Biochemist: The surface this nanobody covers is a stretch of strands, with neighbouring loops and a helix, on a disulfide isomerase/thiol-disulfide oxidase from Gammaproteobacteria.

The target is: MWQKMEKASWILDGKKDAPVVLYVFADPFCPYCKQFWQQARPWVESGKVQLRTLLVGVIKPESPATAAAILAAKDPAKTWHDYEASAGKMKLEVPAFIPRRR

The starting nanobody, numbered sequentially rather than by an antibody scheme, is: QVQLVESGGGLVQAGGSLRLSCAASGRISSIYLEGWFRQAPGKEREFVAVVSSSDGYTDYAHSVKGRFTISRDNAKNTVYLQMNSLKPEDTAVYYCAVTGSGPDAPLGSYWGQGTQVTVSS

A model of the two together, with the target as the first chain:
């Protein structure tokens, strides 16, 4: 059973009070997004940078349902973190198929 | 520095149309995702539309489906947002964004300066 996240436009990664704010535009199957996420860990973990991730679903047929599963999770921030840390191998409860549009 | 340049904003009556354009400089040579986001006063930046650079698939925020269309002109390296049936709640600063990299641009998300769209009742 999954729920959509009703009010958040973006997922926080890091401390809310970190002085540098970066908006990140990502898809769960975007390889560049995973590479960037890894490269950002020292900045985020130091408390200097917060990432505000705007998650979308267009790269693969699985992207919409995967993005929805992350956003509907009990803790989307932790779910996104664990998903990216696993290089996308973490198993998610995926909702009904949501096709990409042309 | 890497620059995206938005244009096409302005004042329009409710029910009207605007077409936003976003031209990327040549400094971003590897683009993976392209999209439009908006931020109204006192609100958080929110997703509007996205297109995959590899195969042209799109997605839209529910609030704009059927009214807005994202498209690309690959020859001009330009992405567009056609906004039809505009409503006062569409009033915001609209930003284009890409996820990509280039020779002098580290991998990341790059944002334009924003263009104001104001929809009057």
């Amino acid at each position: 059973m999954w729920q959509k996240m009703e009010k958040a436009s973006w997922i926080l990664d890091g401390k809310k009070d970190a002085p540098v704010v970066l908006y990140v535009f990502a898809d769960p199957f975007c390889p560049y997004c995973k590479q960037f996420w890894q490269q950002a860990r020292p900045w985020v973990e130091s408390g200097k940078v917060q990432l505000r991730t705007l998650l979308v679903g267009v790269i693969k047929p699985e992207s919409p349902a995967t993005a929805a599963a992350i956003l509907a999770a009990k803790d989307p921030a932790k779910t996104w973190h664990d998903y990216e840390a696993s290089a996308g191998k973490m198993k998610l409860e995926v909702p009904a198929f949501i096709p990409r549009r042309r | 520095q890497v620059q995206l340049v938005e244009s096409g904003g302005g004042l329009v009556q409710a029910g009207g149309s605007l077409r936003l354009s976003c031209a990327a400089s040549g400094r971003i040579s590897s683009i993976y995702l392209e999209g439009w986001f908006r931020q109204a006063p006192g609100k958080e930046r929110e997703f509007v539309a996205v297109v995959s650079s590899s195969d042209g698939y799109t997605d839209y925020a529910h609030s704009v489906k059927g009214r807005f269309t994202i498209s690309r002109d690959n020859a001009k390296n330009t992405v567009y947002l056609q906004m039809n049936s505009l409503k006062p709640e569409d009033t915001a600063v609209y930003y284009c964004a890409v996820t990509g990299s280039g020779p002098d641009a580290p991998l990341g998300s790059y944002w334009g300066q924003g263009t104001q769209v104001t929809v009057s009742s």

Structural biologist: Every structure and binding outcome here is computed, not measured. The nanobody meets that surface with its framework and its CDR loops. Each mutant is built on, and compared with, the best design so far, called the template.

Biochemist: Is Ser109 to Tyr, in CDR3, a gain-of-affinity mutation?

Structural biologist: No, it reduces predicted affinity. The serine rests against target Val24 and hydrogen-bonds to the backbone of target Phe25. The mutant cannot be placed reliably, perhaps because a ring is too bulky so near the strand.

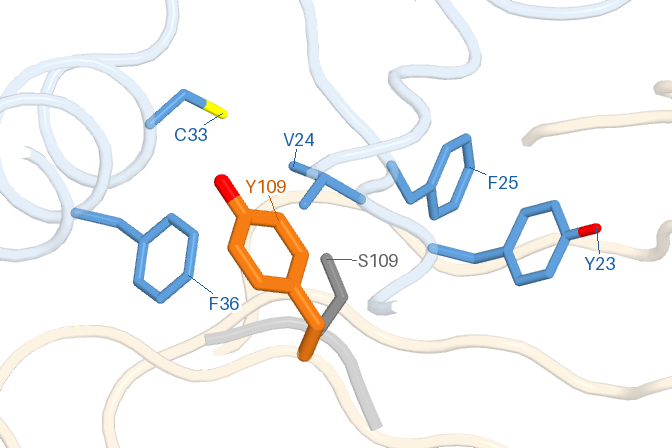
Ser109 to Tyr overlaid on the template, with the old side chain gray, the new one orange, and target residues including Val24 and Phe25 blue. Each close-up shows one of several predicted models, with close polar atoms joined by dashes; the text goes by what most predictions agree on, which may be fewer bonds.

Biochemist: How does Thr99 to Asp, together with Ser109 to Trp, change affinity?

Structural biologist: It is predicted to lower it sharply. Both original CDR3 residues hydrogen-bond to the target's Phe25 backbone, and the mutant has no dependable binding mode. Buried charge or added bulk could be responsible.

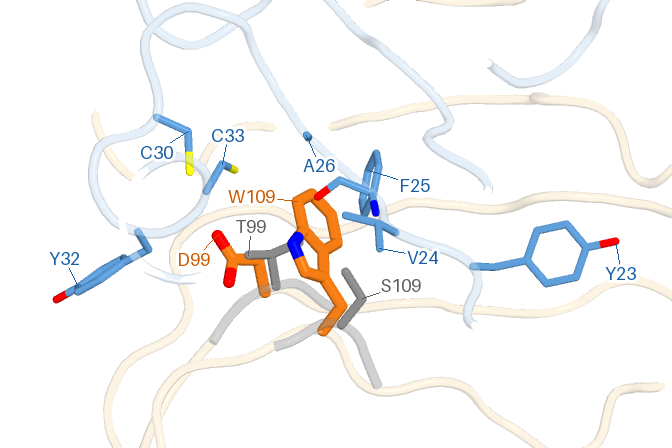
Thr99 to Asp and Ser109 to Trp, overlaid near target Val24 and Phe25.

Biochemist: With Gly35 to Phe, is binding tightened or loosened?

Structural biologist: Greatly loosened, by the prediction. This CDR1 glycine only grazes target Phe25. The mutant's placement is uncertain, but its ring may claim space that the target's ring needs.

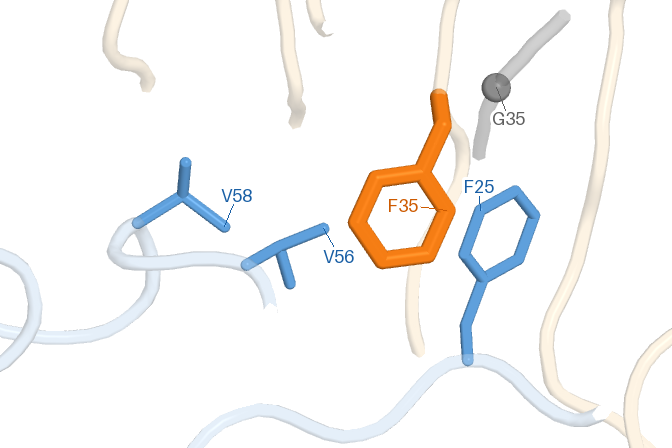
Gly35 to Phe, with target Phe25, Val56 and Val58.

Biochemist: Does Ala97 to Val gain affinity?

Structural biologist: No, computed affinity falls. The alanine, at the base of CDR3, sets its methyl against target Phe25. No trustworthy complex emerges with valine, whose branching may crowd that contact.

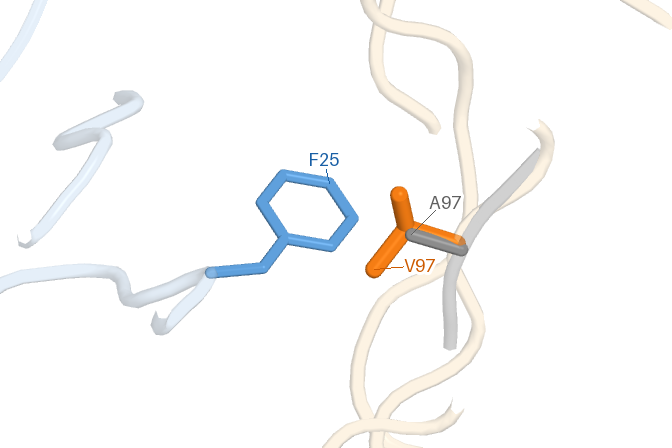
Ala97 to Val, overlaid beside target Phe25.

Biochemist: What does Asp59 to Leu do to affinity?

Structural biologist: It leaves predicted affinity about the same. The CDR2 aspartate brushes target Gly57 and Val58, whereas leucine settles against Val58. That hydrophobic contact brings no evident benefit, so aspartate stays.

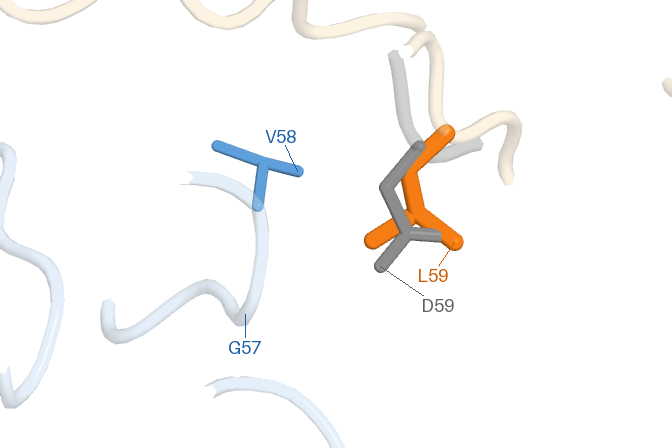
Asp59 to Leu, with target Gly57 and Val58.

Biochemist: Does Ser52 to Trp tighten or loosen binding?

Structural biologist: It loosens it, as modelled. This CDR2 serine lies against target Val58. The mutant's contacts are unresolved, though an indole may be too large beside that loop.

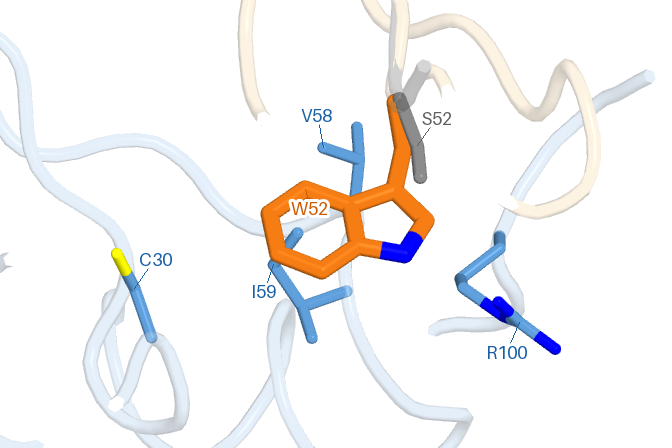
Ser52 to Trp, overlaid near target Val58 and Ile59.

Biochemist: Is Gly35 to Ser a gain in affinity?

Structural biologist: No, predicted affinity drops steeply, and no clear arrangement emerges. Since serine and phenylalanine both fare badly, I infer that this spot beside target Phe25 needs glycine's minimal size or its backbone freedom.

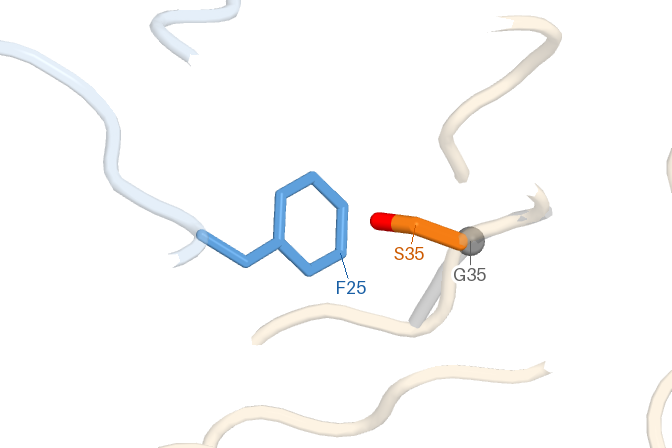
Gly35 to Ser, overlaid beside target Phe25.

Biochemist: How does Leu33 to Met affect affinity?

Structural biologist: It is expected to lower it greatly. The CDR1 leucine nestles among target Phe25, Ala26, Asp27 and Ile59. Methionine is also hydrophobic, but its flexible, unbranched chain may fit poorly. Without a reliable structure, that remains a guess.

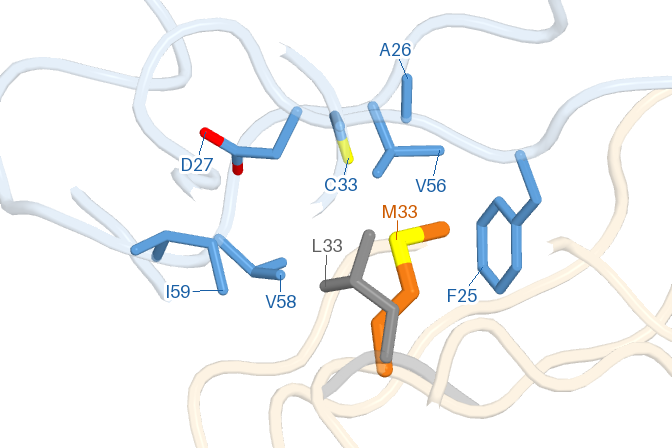
Leu33 to Met, overlaid among target Phe25, Ala26, Asp27 and Ile59.

Biochemist: With Thr58 to Trp plus Gly108 to Phe, is binding tighter or looser?

Structural biologist: Much looser, in the prediction. Thr58 in CDR2 makes a backbone-to-backbone hydrogen bond with target Arg101, while Gly108 in CDR3 skims target Phe36. The mutant has no settled position, and neither new ring can be blamed separately.

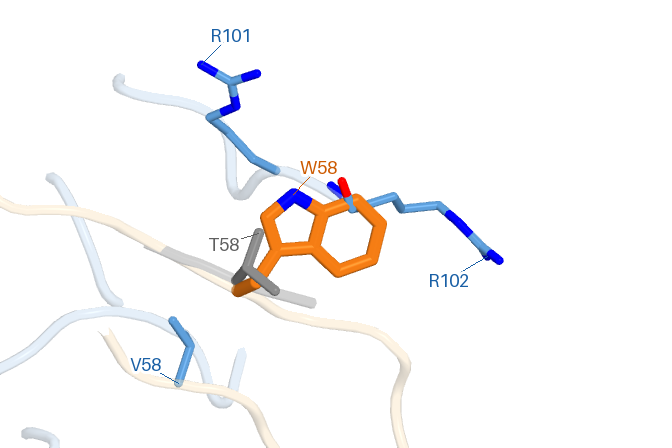
Thr58 to Trp, overlaid near target Val58, Arg101 and Arg102.

Biochemist: Does Ser52 to Met improve affinity?

Structural biologist: No, modelled affinity declines. What replaces serine's contact with target Val58 is unclear, but even a flexible side chain fares worse here, which again suggests limited room.

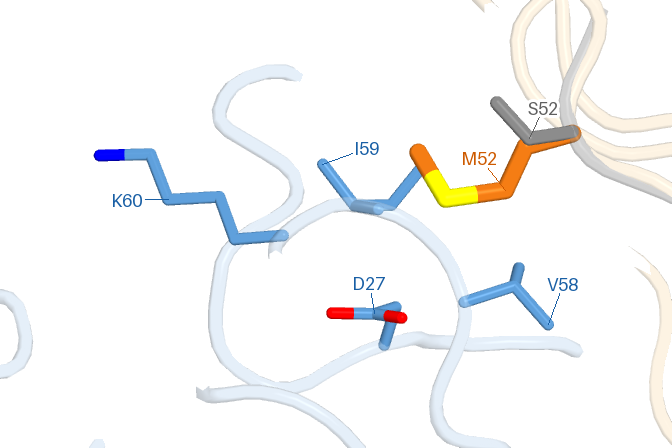
Ser52 to Met, overlaid near target Val58, Ile59 and Lys60.

Biochemist: How do Ser52 to Thr and Thr99 to Pro together change affinity?

Structural biologist: They lower predicted affinity and leave the complex ill-defined. Threonine adds a methyl near target Val58, while proline constrains CDR3 and cannot donate a hydrogen bond to the target's Phe25 backbone. Either could matter.

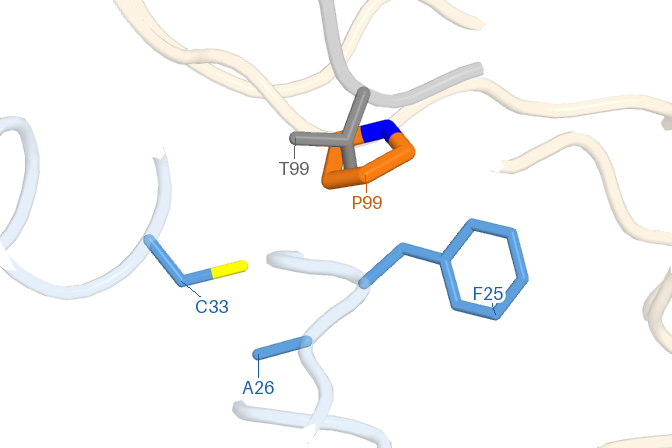
Thr99 to Pro, overlaid near target Phe25, Ala26 and Cys33.

Biochemist: Is binding tightened or loosened by the nanobody's Tyr32 to Phe?

Structural biologist: Loosened, as computed. This CDR1 ring leans on target Cys30, Pro31, Tyr32 and Ile59. Only a hydroxyl is removed, yet the mutant cannot be positioned with confidence. The contacts don't explain why.

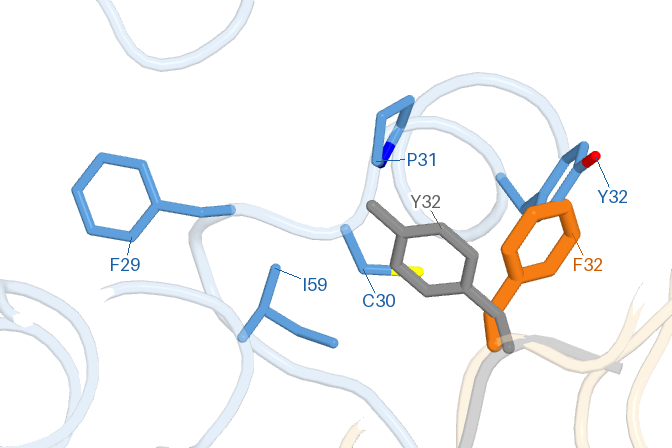
Nanobody Tyr32 to Phe, overlaid near target Cys30, Pro31, Tyr32 and Ile59.

Biochemist: Is Leu33 to Ile a gain-of-affinity mutation?

Structural biologist: Yes, predicted affinity improves, and this becomes the template. Isoleucine keeps target Phe25 and Ile59 but trades Ala26 and Asp27 for Val58, so branching nearer the backbone may suit this hydrophobic patch. Elsewhere in the nanobody, Asp59 now meets target Gly57 and hydrogen-bonds to its backbone, and Thr99 gains packing against target Phe25 while Val50 loses it.

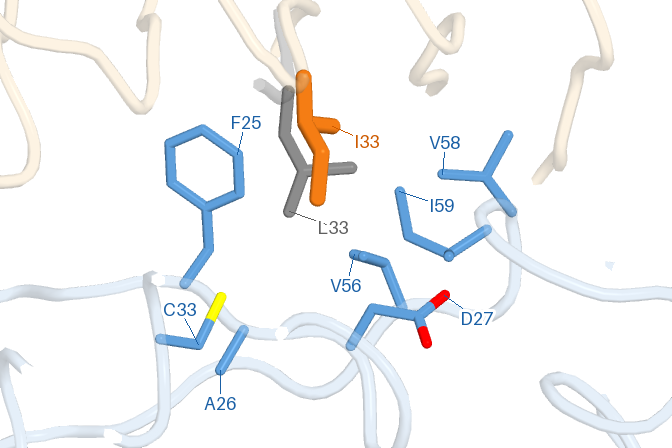
Leu33 to Ile, with target Phe25, Val58 and Ile59.

Biochemist: How does Tyr57 to Arg change affinity?

Structural biologist: It is predicted to raise it, and the mutation is carried forward. In the current template, this CDR2 tyrosine hardly reaches target Val58. Arginine lies along target Val58 and Pro61 and hydrogen-bonds to the Val58 backbone. Its long stem and polar tip plausibly suit a loop offering both nonpolar surface and backbone carbonyls.

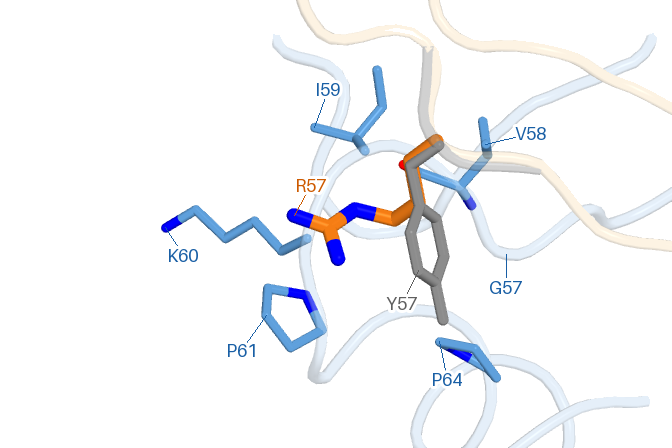
Tyr57 to Arg, with target Val58, Lys60 and Pro61.

Biochemist: With Ile33 to Val and Ala97 to Met, does binding tighten or loosen?

Structural biologist: Modelled binding loosens drastically. Both template residues touch target Phe25, and the isoleucine also reaches target Cys30, Val58 and Ile59. The mutant's geometry is uncertain: valine might leave a gap, methionine might crowd the ring, or both.

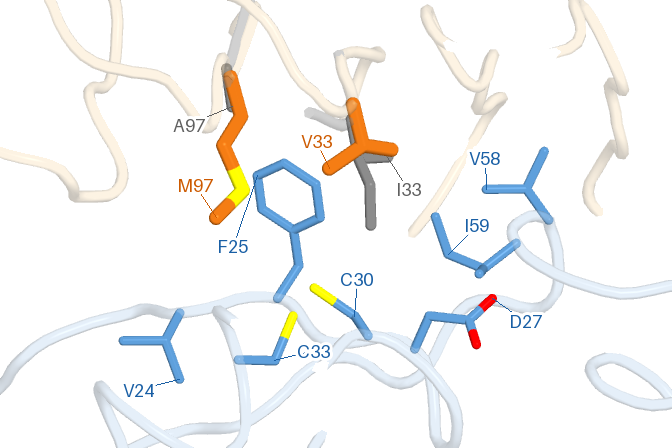
Ile33 to Val and Ala97 to Met, overlaid near target Phe25, Val58 and Ile59.

Biochemist: Do Thr99 to Leu and Pro106 to Gly together gain affinity?

Structural biologist: Yes, computed affinity improves, and both enter the template. Leucine sits against target Phe25, as threonine does, but offers a more hydrophobic surface. Nanobody position 106 has no lasting target contact either way, though glycine may relax CDR3. The credit can't be divided.

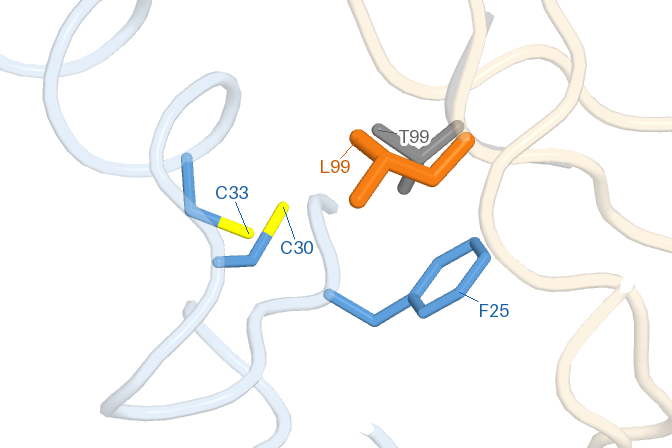
Thr99 to Leu, with target Phe25, Cys30 and Cys33.

Biochemist: What does Gly108 to Asn do to affinity?

Structural biologist: It is expected to lower it substantially, so glycine stays. The glancing contact with target Phe36 disappears, and the nanobody's neighbouring Leu107 loses its hold on target Gln35. Glycine may permit the turn that presents that leucine to the helix, which would also fit the earlier mutant with phenylalanine here.

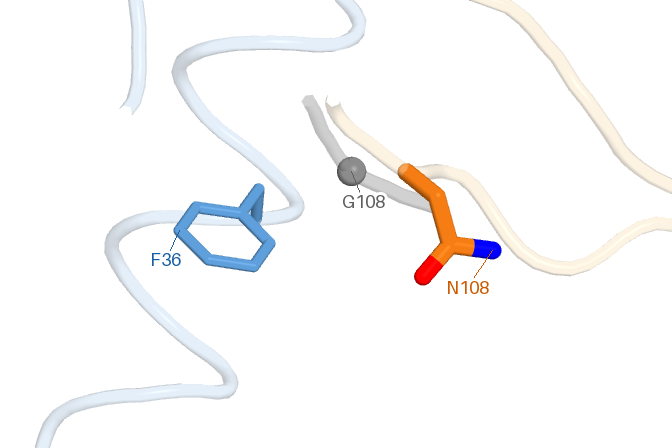
Gly108 to Asn, with target Phe36.

Biochemist: Which design comes out best overall?

Structural biologist: The one combining Leu33 to Ile, Tyr57 to Arg, Thr99 to Leu and Pro106 to Gly. It is predicted to bind far better than the starting nanobody, although confidence in its interface is only moderate.

Its sequence is: QVQLVESGGGLVQAGGSLRLSCAASGRISSIYIEGWFRQAPGKEREFVAVVSSSDGRTDYAHSVKGRFTISRDNAKNTVYLQMNSLKPEDTAVYYCAVLGSGPDAGLGSYWGQGTQVTVSS

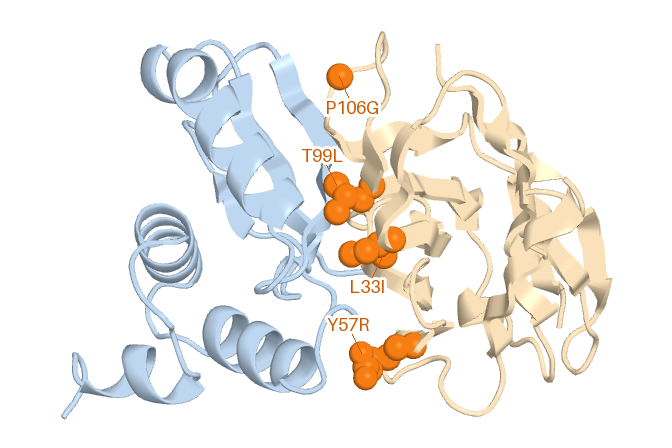
The final complex, with the target pale blue, the nanobody pale orange and the mutated side chains as orange spheres.

Biochemist: So what does this target want from a binder?

Structural biologist: The predictions favor a closely fitted hydrophobic surround for target Phe25, supplied by nanobody Ile33, Phe37, Ala97, Leu99 and Trp111. They also favor hydrogen bonds to the target's backbone: from nanobody Ser109 and Trp111 along the strand, and from Arg57 to the Val58 loop. Nanobody Phe47 and Val50 add nonpolar cover on that loop, Tyr32 and Leu107 lie against the helix, and Glu44 hydrogen-bonds to target Trp10.

On the nanobody, they favor keeping glycine at 35 and 108, small side chains at 52, 97 and 109, and tyrosine over phenylalanine at 32. Avoid adding bulk at those small positions, and avoid treating hydrophobic residues as interchangeable: at position 33, isoleucine, leucine and methionine are similar in size but differ widely in predicted binding.